# Exploring a minibinder for deoxynucleotide monophosphate kinase

The target was deoxynucleotide monophosphate kinase: MLIAMTGKKRSGKDTVASMIAEETGYERIAFAGTLKGMIKFLLMSSGMSAEEAERRVNGSEAEKEEPLVVLQDKSTRHAMQTLGTEWRDTIGKDLWTDIVKAKVQSTEGVIITDMRFPHEATFVDDHGGVKVRVVRPGTTSTDPHPSEVLMDQIEVDFTIYNHGSMDQLDEAAFRLLQAATRMRGLI

The starting binder was: MTVREKIVKALAEQGATPIFAKIGGRDKLLVFAADEDEFVPFDLEDEDLFEALDRFFERERRRRRRR

Here is the predicted structure of the unmutated complex.
Amino acid sequence: MLIAMTGKKRSGKDTVASMIAEETGYERIAFAGTLKGMIKFLLMSSGMSAEEAERRVNGSEAEKEEPLVVLQDKSTRHAMQTLGTEWRDTIGKDLWTDIVKAKVQSTEGVIITDMRFPHEATFVDDHGGVKVRVVRPGTTSTDPHPSEVLMDQIEVDFTIYNHGSMDQLDEAAFRLLQAATRMRGLI
Amino acid sequence: MTVREKIVKALAEQGATPIFAKIGGRDKLLVFAADEDEFVPFDLEDEDLFEALDRFFERERRRRRRR
């Protein structure tokens, strides 16, 4: 079964993905995984440690926004955004999703951890995947990033709420898996 | 607080786990009682939703008393 996760930062979506992966043995993959690897490789080629490259790509907002000399005084956030969008224009609209497509077709169980854009949701629909949103109540951004606005536009099959307890979130993840399995045609 | 957030809190207080679903173009609330492997579906779009939930909670309380 293909499962795709979406949710705002700190919603708990990665925790839910980990809980489902532990229960099912499904492989976790990310639409942005290869793109992030390309940026990390570029940073390390300039002499940056693997640890710092990881922080620059996956760390705090401040770490991702800091201008870097190796990036001509641009941030890793800028580099990831431009690489992701502009290479779709110059190479092909399916560049990043085709990488995931091969894994989805060759792997019995897959969890995509970072569904963020409508074209990614279309990819999941085209492959019969189950779309899941994780919401943490009471978390409201007064200045949301544009990617969070697009993320809210994605129609999903299931929504679960992370309301503070890890035990309750684990129960919700387990029950989500039961509901999704039943509704995807397993008798 | 939104209606969905209110539902989540109320169900957590009763030991129930909500899953929100879209099935056949309709919004559903799937409720798993504690220690149950089955869910009870509720139509979030029905005007009688809260009456149905009240009946569910009443039945769950009676079941736990072994009547």

All structures and binding outcomes here were predicted by a computer model rather than measured.

## Valine 8 to isoleucine

Val8, in the binder's first helix, rested against the target's Tyr161 and His163. The isoleucine variant was predicted to bind far more weakly than the starting design, which remained the reference. Ile8 kept both partners, but the binder's Glu5 and Thr17 lost contacts, suggesting that the extra carbon nudged the binder out of position.

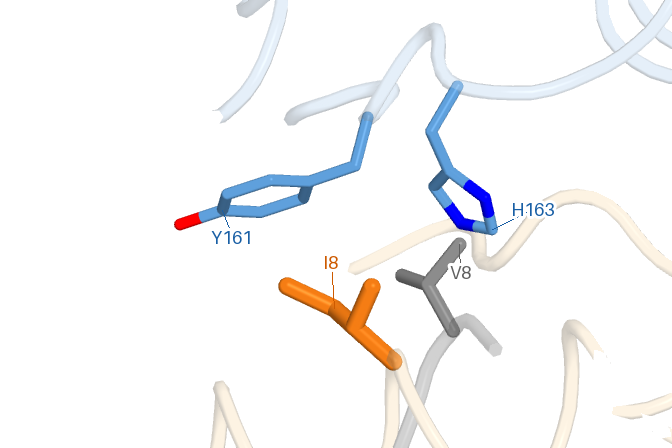
Valine 8 (gray) to isoleucine (orange), with the target's Tyr161 and His163 in blue. In every panel, a dashed line is a polar contact in that particular model; some don't hold up in repeat predictions, and the text doesn't count them.

## Alanine 21 to valine

Ala21, on the binder's first strand, lay against the target's Phe158. With valine, the binder was predicted to bind more weakly. Val21 still reached Phe158, but neighboring Phe20 lost its packing on the target's Thr159, and Glu5 and Thr17 also gave up contacts. A branched side chain may have propped the strand away.

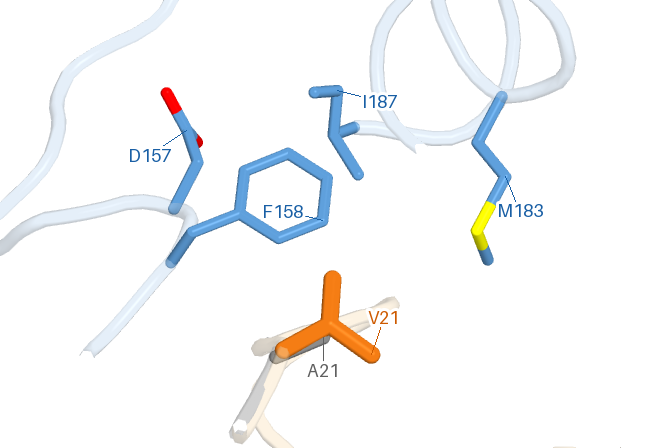
Alanine 21 to valine, with the target's Asp157, Phe158 and Met183.

## Aspartate 37 to threonine

Asp37, on the binder's third strand, only grazed the target's Arg175, Gln178 and Arg182. The threonine variant was predicted to bind more weakly. Thr37 brushed Arg175 and Gln178, but being neutral, it probably gave up a useful attraction to the arginines.

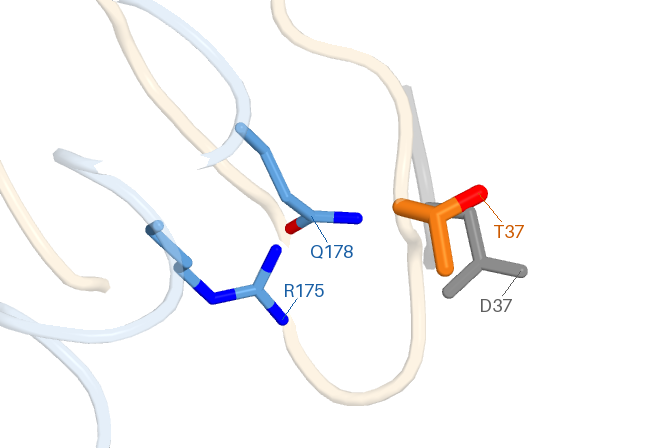
Aspartate 37 to threonine, with the target's Arg175 and Gln178.

## Lysine 9 to leucine

Lys9, in the binder's first helix, had no lasting contact with the target. The leucine variant was predicted to bind more tightly and became the reference. Leu9 settled against the target's His163, whose ring plausibly suited a nonpolar neighbor better than a flexible, charged one.

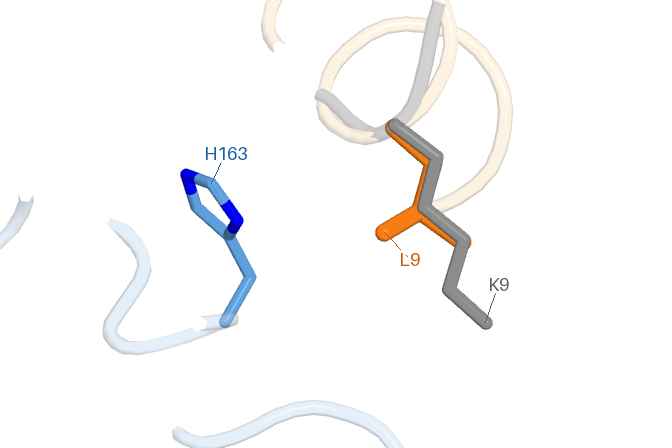
Lysine 9 to leucine, with the target's His163.

## Phenylalanine 32 to methionine

From the binder's second strand, Phe32 leaned on the target's Arg175. Methionine here was predicted to make the design bind much more weakly. Met32 still touched Arg175, and the binder's Ile19 and Phe39 gained contacts, but Thr17 and Glu36 lost theirs with that arginine. An aromatic face can attract arginine's positive charge, something methionine probably could not match.

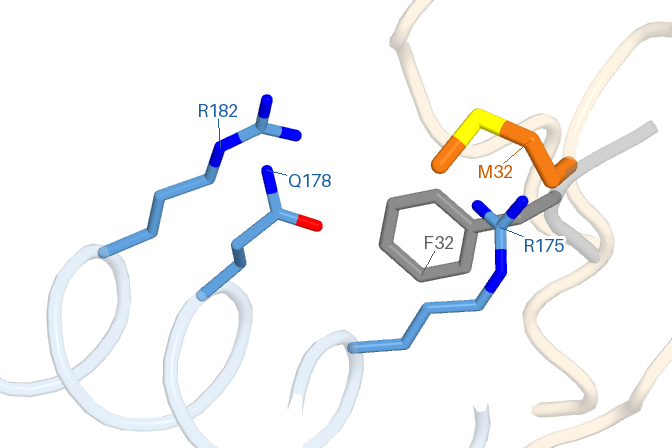
Phenylalanine 32 to methionine, with the target's Arg175, Gln178 and Arg182.

## Aspartate 37 to tryptophan

In the Leu9 reference, the binder's Asp37 formed a salt bridge with the target's Arg175 and a backbone hydrogen bond to Arg182. The tryptophan variant was predicted to bind more weakly. Trp37 kept the hydrogen bond and packed against the target's Phe174 and Gln178, but the salt bridge was gone. As with threonine, the missing charge was the likely cost.

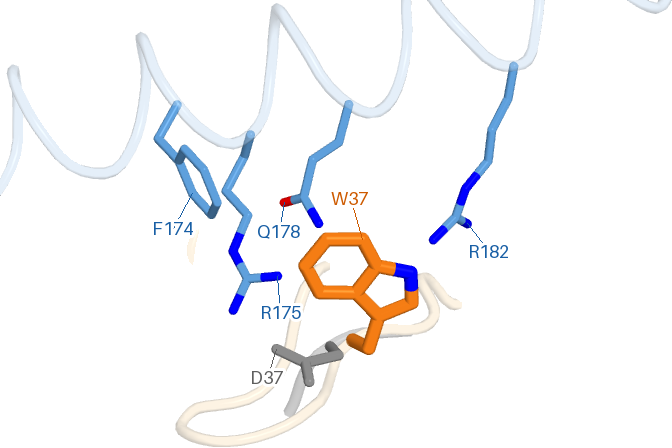
Aspartate 37 to tryptophan, with the target's Phe174, Arg175, Gln178 and Arg182.

## Isoleucine 19 to glutamine

Ile19, on the binder's first strand, nestled among the target's Phe158, Arg175 and Leu176. With glutamine, the design was predicted to bind far more weakly, and it could not be placed on the target with confidence. Putting a polar amide in this largely greasy spot may have removed an anchor.

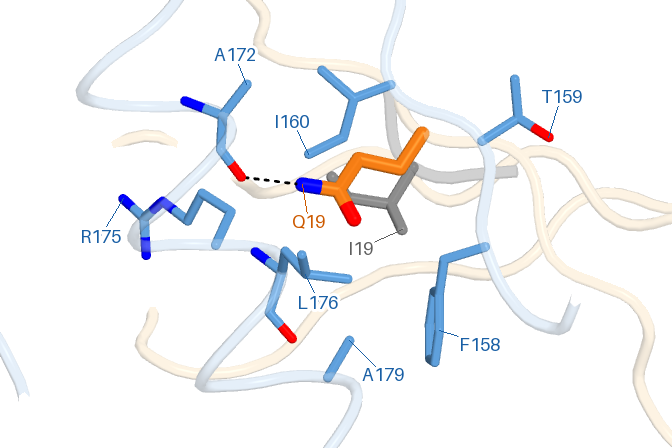
Isoleucine 19 to glutamine, with target residues including Phe158, Arg175 and Leu176.

## Phenylalanine 32 to glutamate

This substitution replaced the binder's ring on the target's Arg175 with an acid. The variant was predicted to bind much more weakly. Glu32 formed a salt bridge with Arg175, but also sat near the target's negatively charged Glu171, while the binder's Thr17, Phe20 and Ile23 lost contacts. Repulsion may have compounded the loss of the ring.

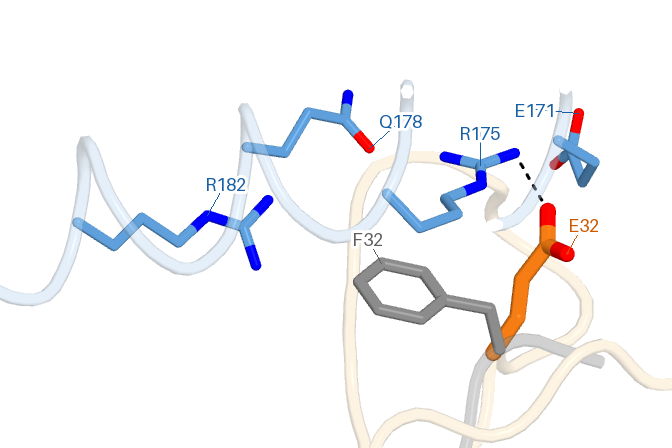
Phenylalanine 32 to glutamate, with the target's Glu171 and Arg175.

## Lysine 22 to glutamate

Lys22, on the binder's first strand, was hydrogen bonded to the target's Asp157, backbone to backbone. Reversing its charge gave a variant predicted to bind more weakly. The bond survived, but Glu22 lay close to the target's Glu155, where the like charges probably repelled.

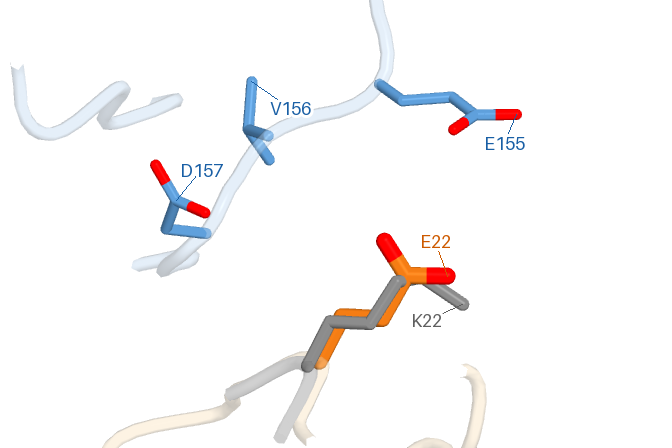
Lysine 22 to glutamate, with the target's Glu155, Val156 and Asp157.

## Alanine 21 to isoleucine

Here isoleucine took the place of the binder's methyl group against the target's Phe158. The design was predicted to bind far more weakly. Ile21 touched Phe158, but the binder's Ile19 no longer did, and Glu5 and Thr17 lost contacts. Together with the valine result, this pointed to a space too tight for branched side chains.

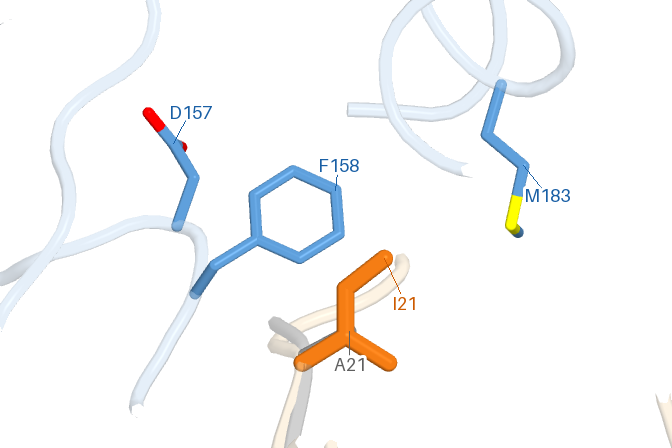
Alanine 21 to isoleucine, with the target's Asp157, Phe158 and Met183.

## Phenylalanine 32 to leucine

Leucine was next to replace the binder's Phe32 against the target's Arg175. This variant was predicted to bind much more weakly. Leu32 still met Arg175, but the binder's Ile23 slipped off the target's Met183, and Glu38 lost its salt bridge with the target's Arg182. Being hydrophobic was apparently not enough here.

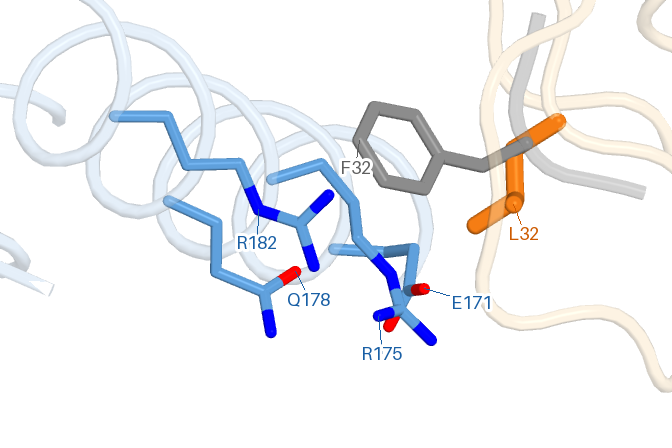
Phenylalanine 32 to leucine, with the target's Glu171, Arg175, Gln178 and Arg182.

## Phenylalanine 39 to valine

Phe39, on the binder's third strand, only skimmed the target's Arg182 in this reference. With valine, the binder was predicted to bind far more weakly. Val39 packed on the target's Met183, but the binder's Asp37 and Glu38 lost their salt bridges. The ring may have helped position its neighbors.

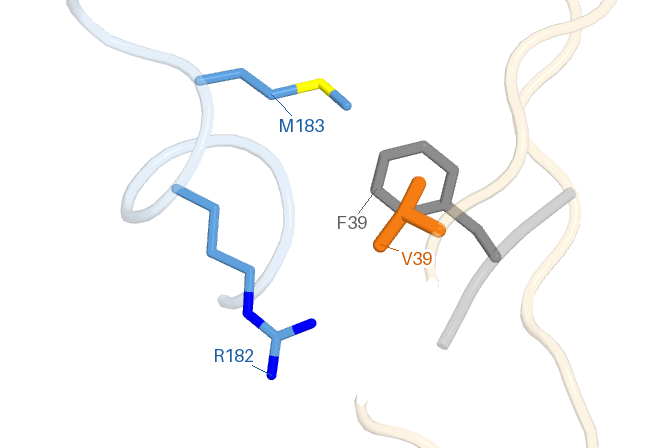
Phenylalanine 39 to valine, with the target's Arg182 and Met183.

## Alanine 12 to aspartate

Ala12, in the binder's first helix, made only glancing contact with the target's His163 and Gln168. The aspartate variant was predicted to bind more tightly, and it became the reference, carrying Leu9 with it. Asp12 hydrogen bonded to both residues and packed on His163, so a short acid seemed well matched to these polar groups. Some contacts faded elsewhere, but the binder's Asp37 gained a salt bridge with the target's Arg182, and Phe39 reached Arg175 and Gln178.

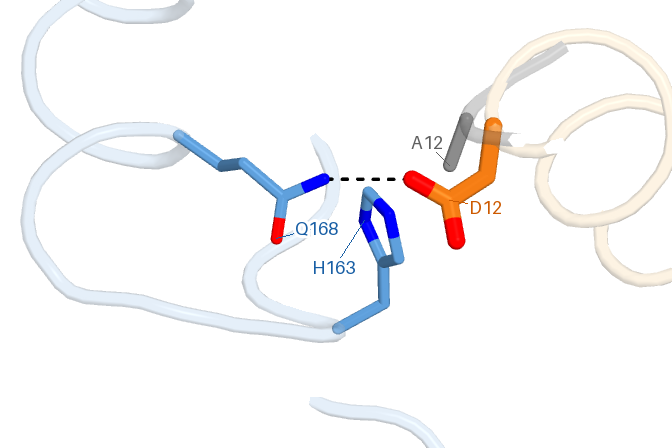
Alanine 12 to aspartate, with the target's His163 and Gln168.

## Isoleucine 23 to valine

The binder's Ile23, on the first strand, sat loosely beside the target's Met183, Leu186 and Ile187. The valine variant was predicted to bind about as tightly as the reference and was not kept. Val23 packed on Met183 while the binder's Phe39 lost that contact, perhaps an even trade.

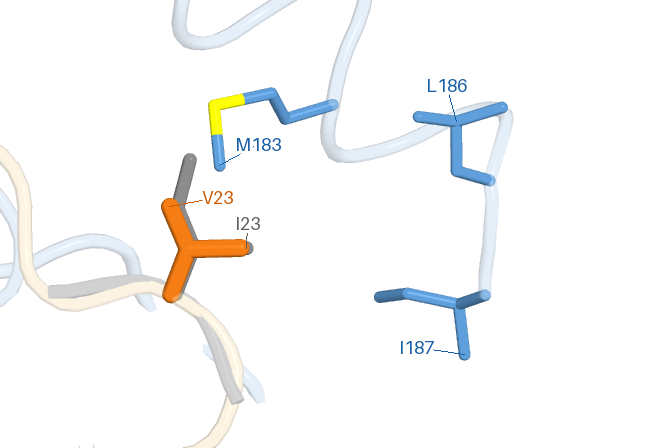
Isoleucine 23 to valine, with the target's Met183, Leu186 and Ile187.

## Leucine 30 to valine

Leu30, on the binder's second strand, pressed against the target's Met183. Shortening it to valine gave a design predicted to bind far more weakly. Val30 hardly reached Met183, and the binder's Phe39 came away from the target's Arg175, Gln178 and Ala179. Leucine's length probably supported this whole cluster.

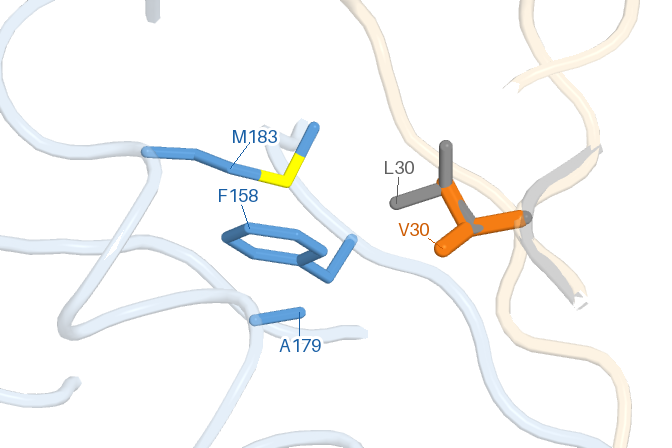
Leucine 30 to valine, with the target's Phe158, Ala179 and Met183.

## Phenylalanine 39 to valine, with Asp12 present

The binder's Phe39 now spread across the target's Arg175, Gln178, Ala179, Arg182 and Met183. Here the valine variant was predicted to bind more weakly. Val39 merely brushed Arg182, and the binder's Asp37 traded its bonds to that residue for a salt bridge with Arg175. Valine seemed too small to cover this helical surface or to hold its neighbors in place.

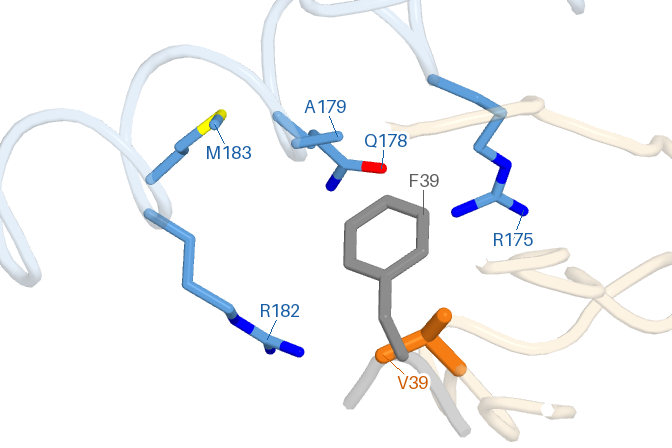
Phenylalanine 39 to valine, with the target's Arg175, Gln178, Ala179, Arg182 and Met183.

## Phenylalanine 32 to leucine, with Asp12 present

In this reference, the binder's Phe32 touched the target's Gln178 as well as Arg175. With leucine, the design was predicted to bind much more weakly. Leu32 kept only Arg175, the binder's Leu30 and Phe39 left the target's Met183, and Asp37 lost its salt bridge. The ring again seemed to organize the surrounding contacts.

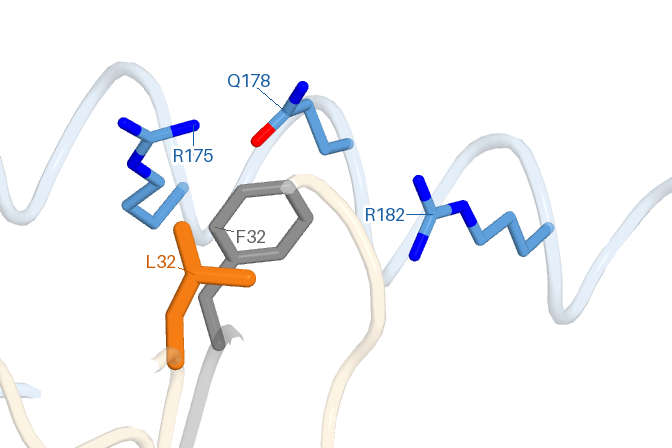
Phenylalanine 32 to leucine, with the target's Arg175, Gln178 and Arg182.

## Phenylalanine 32 to tryptophan

This substitution enlarged the binder's ring beside the target's Arg175 and Gln178. Predicted binding was essentially unchanged, and the reference stayed. Trp32 kept both contacts and added the target's Arg182. As the only tolerated replacement tried here, it suggested that an aromatic face mattered more than extra reach.

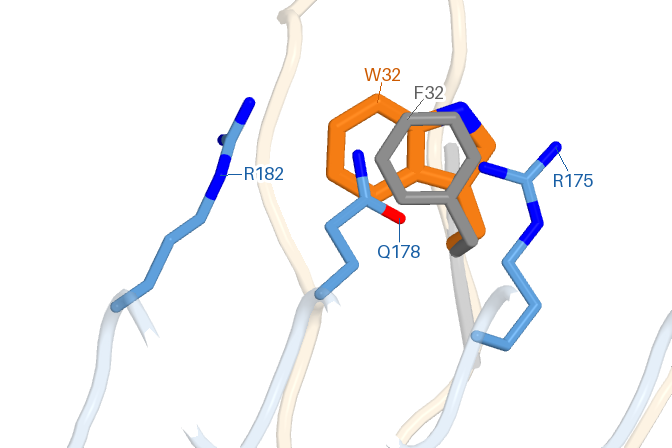
Phenylalanine 32 to tryptophan, with the target's Arg175, Gln178 and Arg182.

## The final design

The best design carried lysine 9 to leucine and alanine 12 to aspartate: MTVREKIVLALDEQGATPIFAKIGGRDKLLVFAADEDEFVPFDLEDEDLFEALDRFFERERRRRRRR

It was predicted to bind far more tightly than the starting design, with a confidently modelled interface. Leu9 no longer made steady contact with the target's His163, so its role in this complex was unclear.

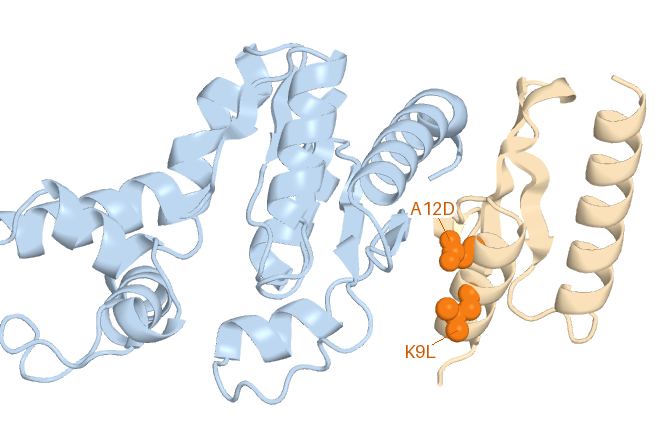
The final complex, with the target in pale blue, the binder in pale orange and the substituted Leu9 and Asp12 as orange spheres.

## What this target wants from a binder

The predictions favor a binder strand that pairs with the target's backbone, joining the binder's Phe20 to Thr159 and its Lys22 to Asp157. That strand does best with hydrophobic isoleucine at position 19, small alanine at 21 and a positive charge at 22, facing the target's Glu155. On the binder's first helix, they favor compact valine at 8 against the target's Tyr161, leucine over lysine at 9, and aspartate at 12 to hydrogen bond with the target's His163 and Gln168.

Along the target helix from Arg175 to Met183, the predictions favor leucine at binder position 30, an aromatic ring at 32, an acid at 37 and phenylalanine at 39, while 23 accepts isoleucine or valine. They argue against added bulk at 8 or 21, a polar residue at 19, smaller side chains at 30 or 39, losing the ring at 32 or the charge at 37, and acids beside the target's Glu155 or Glu171.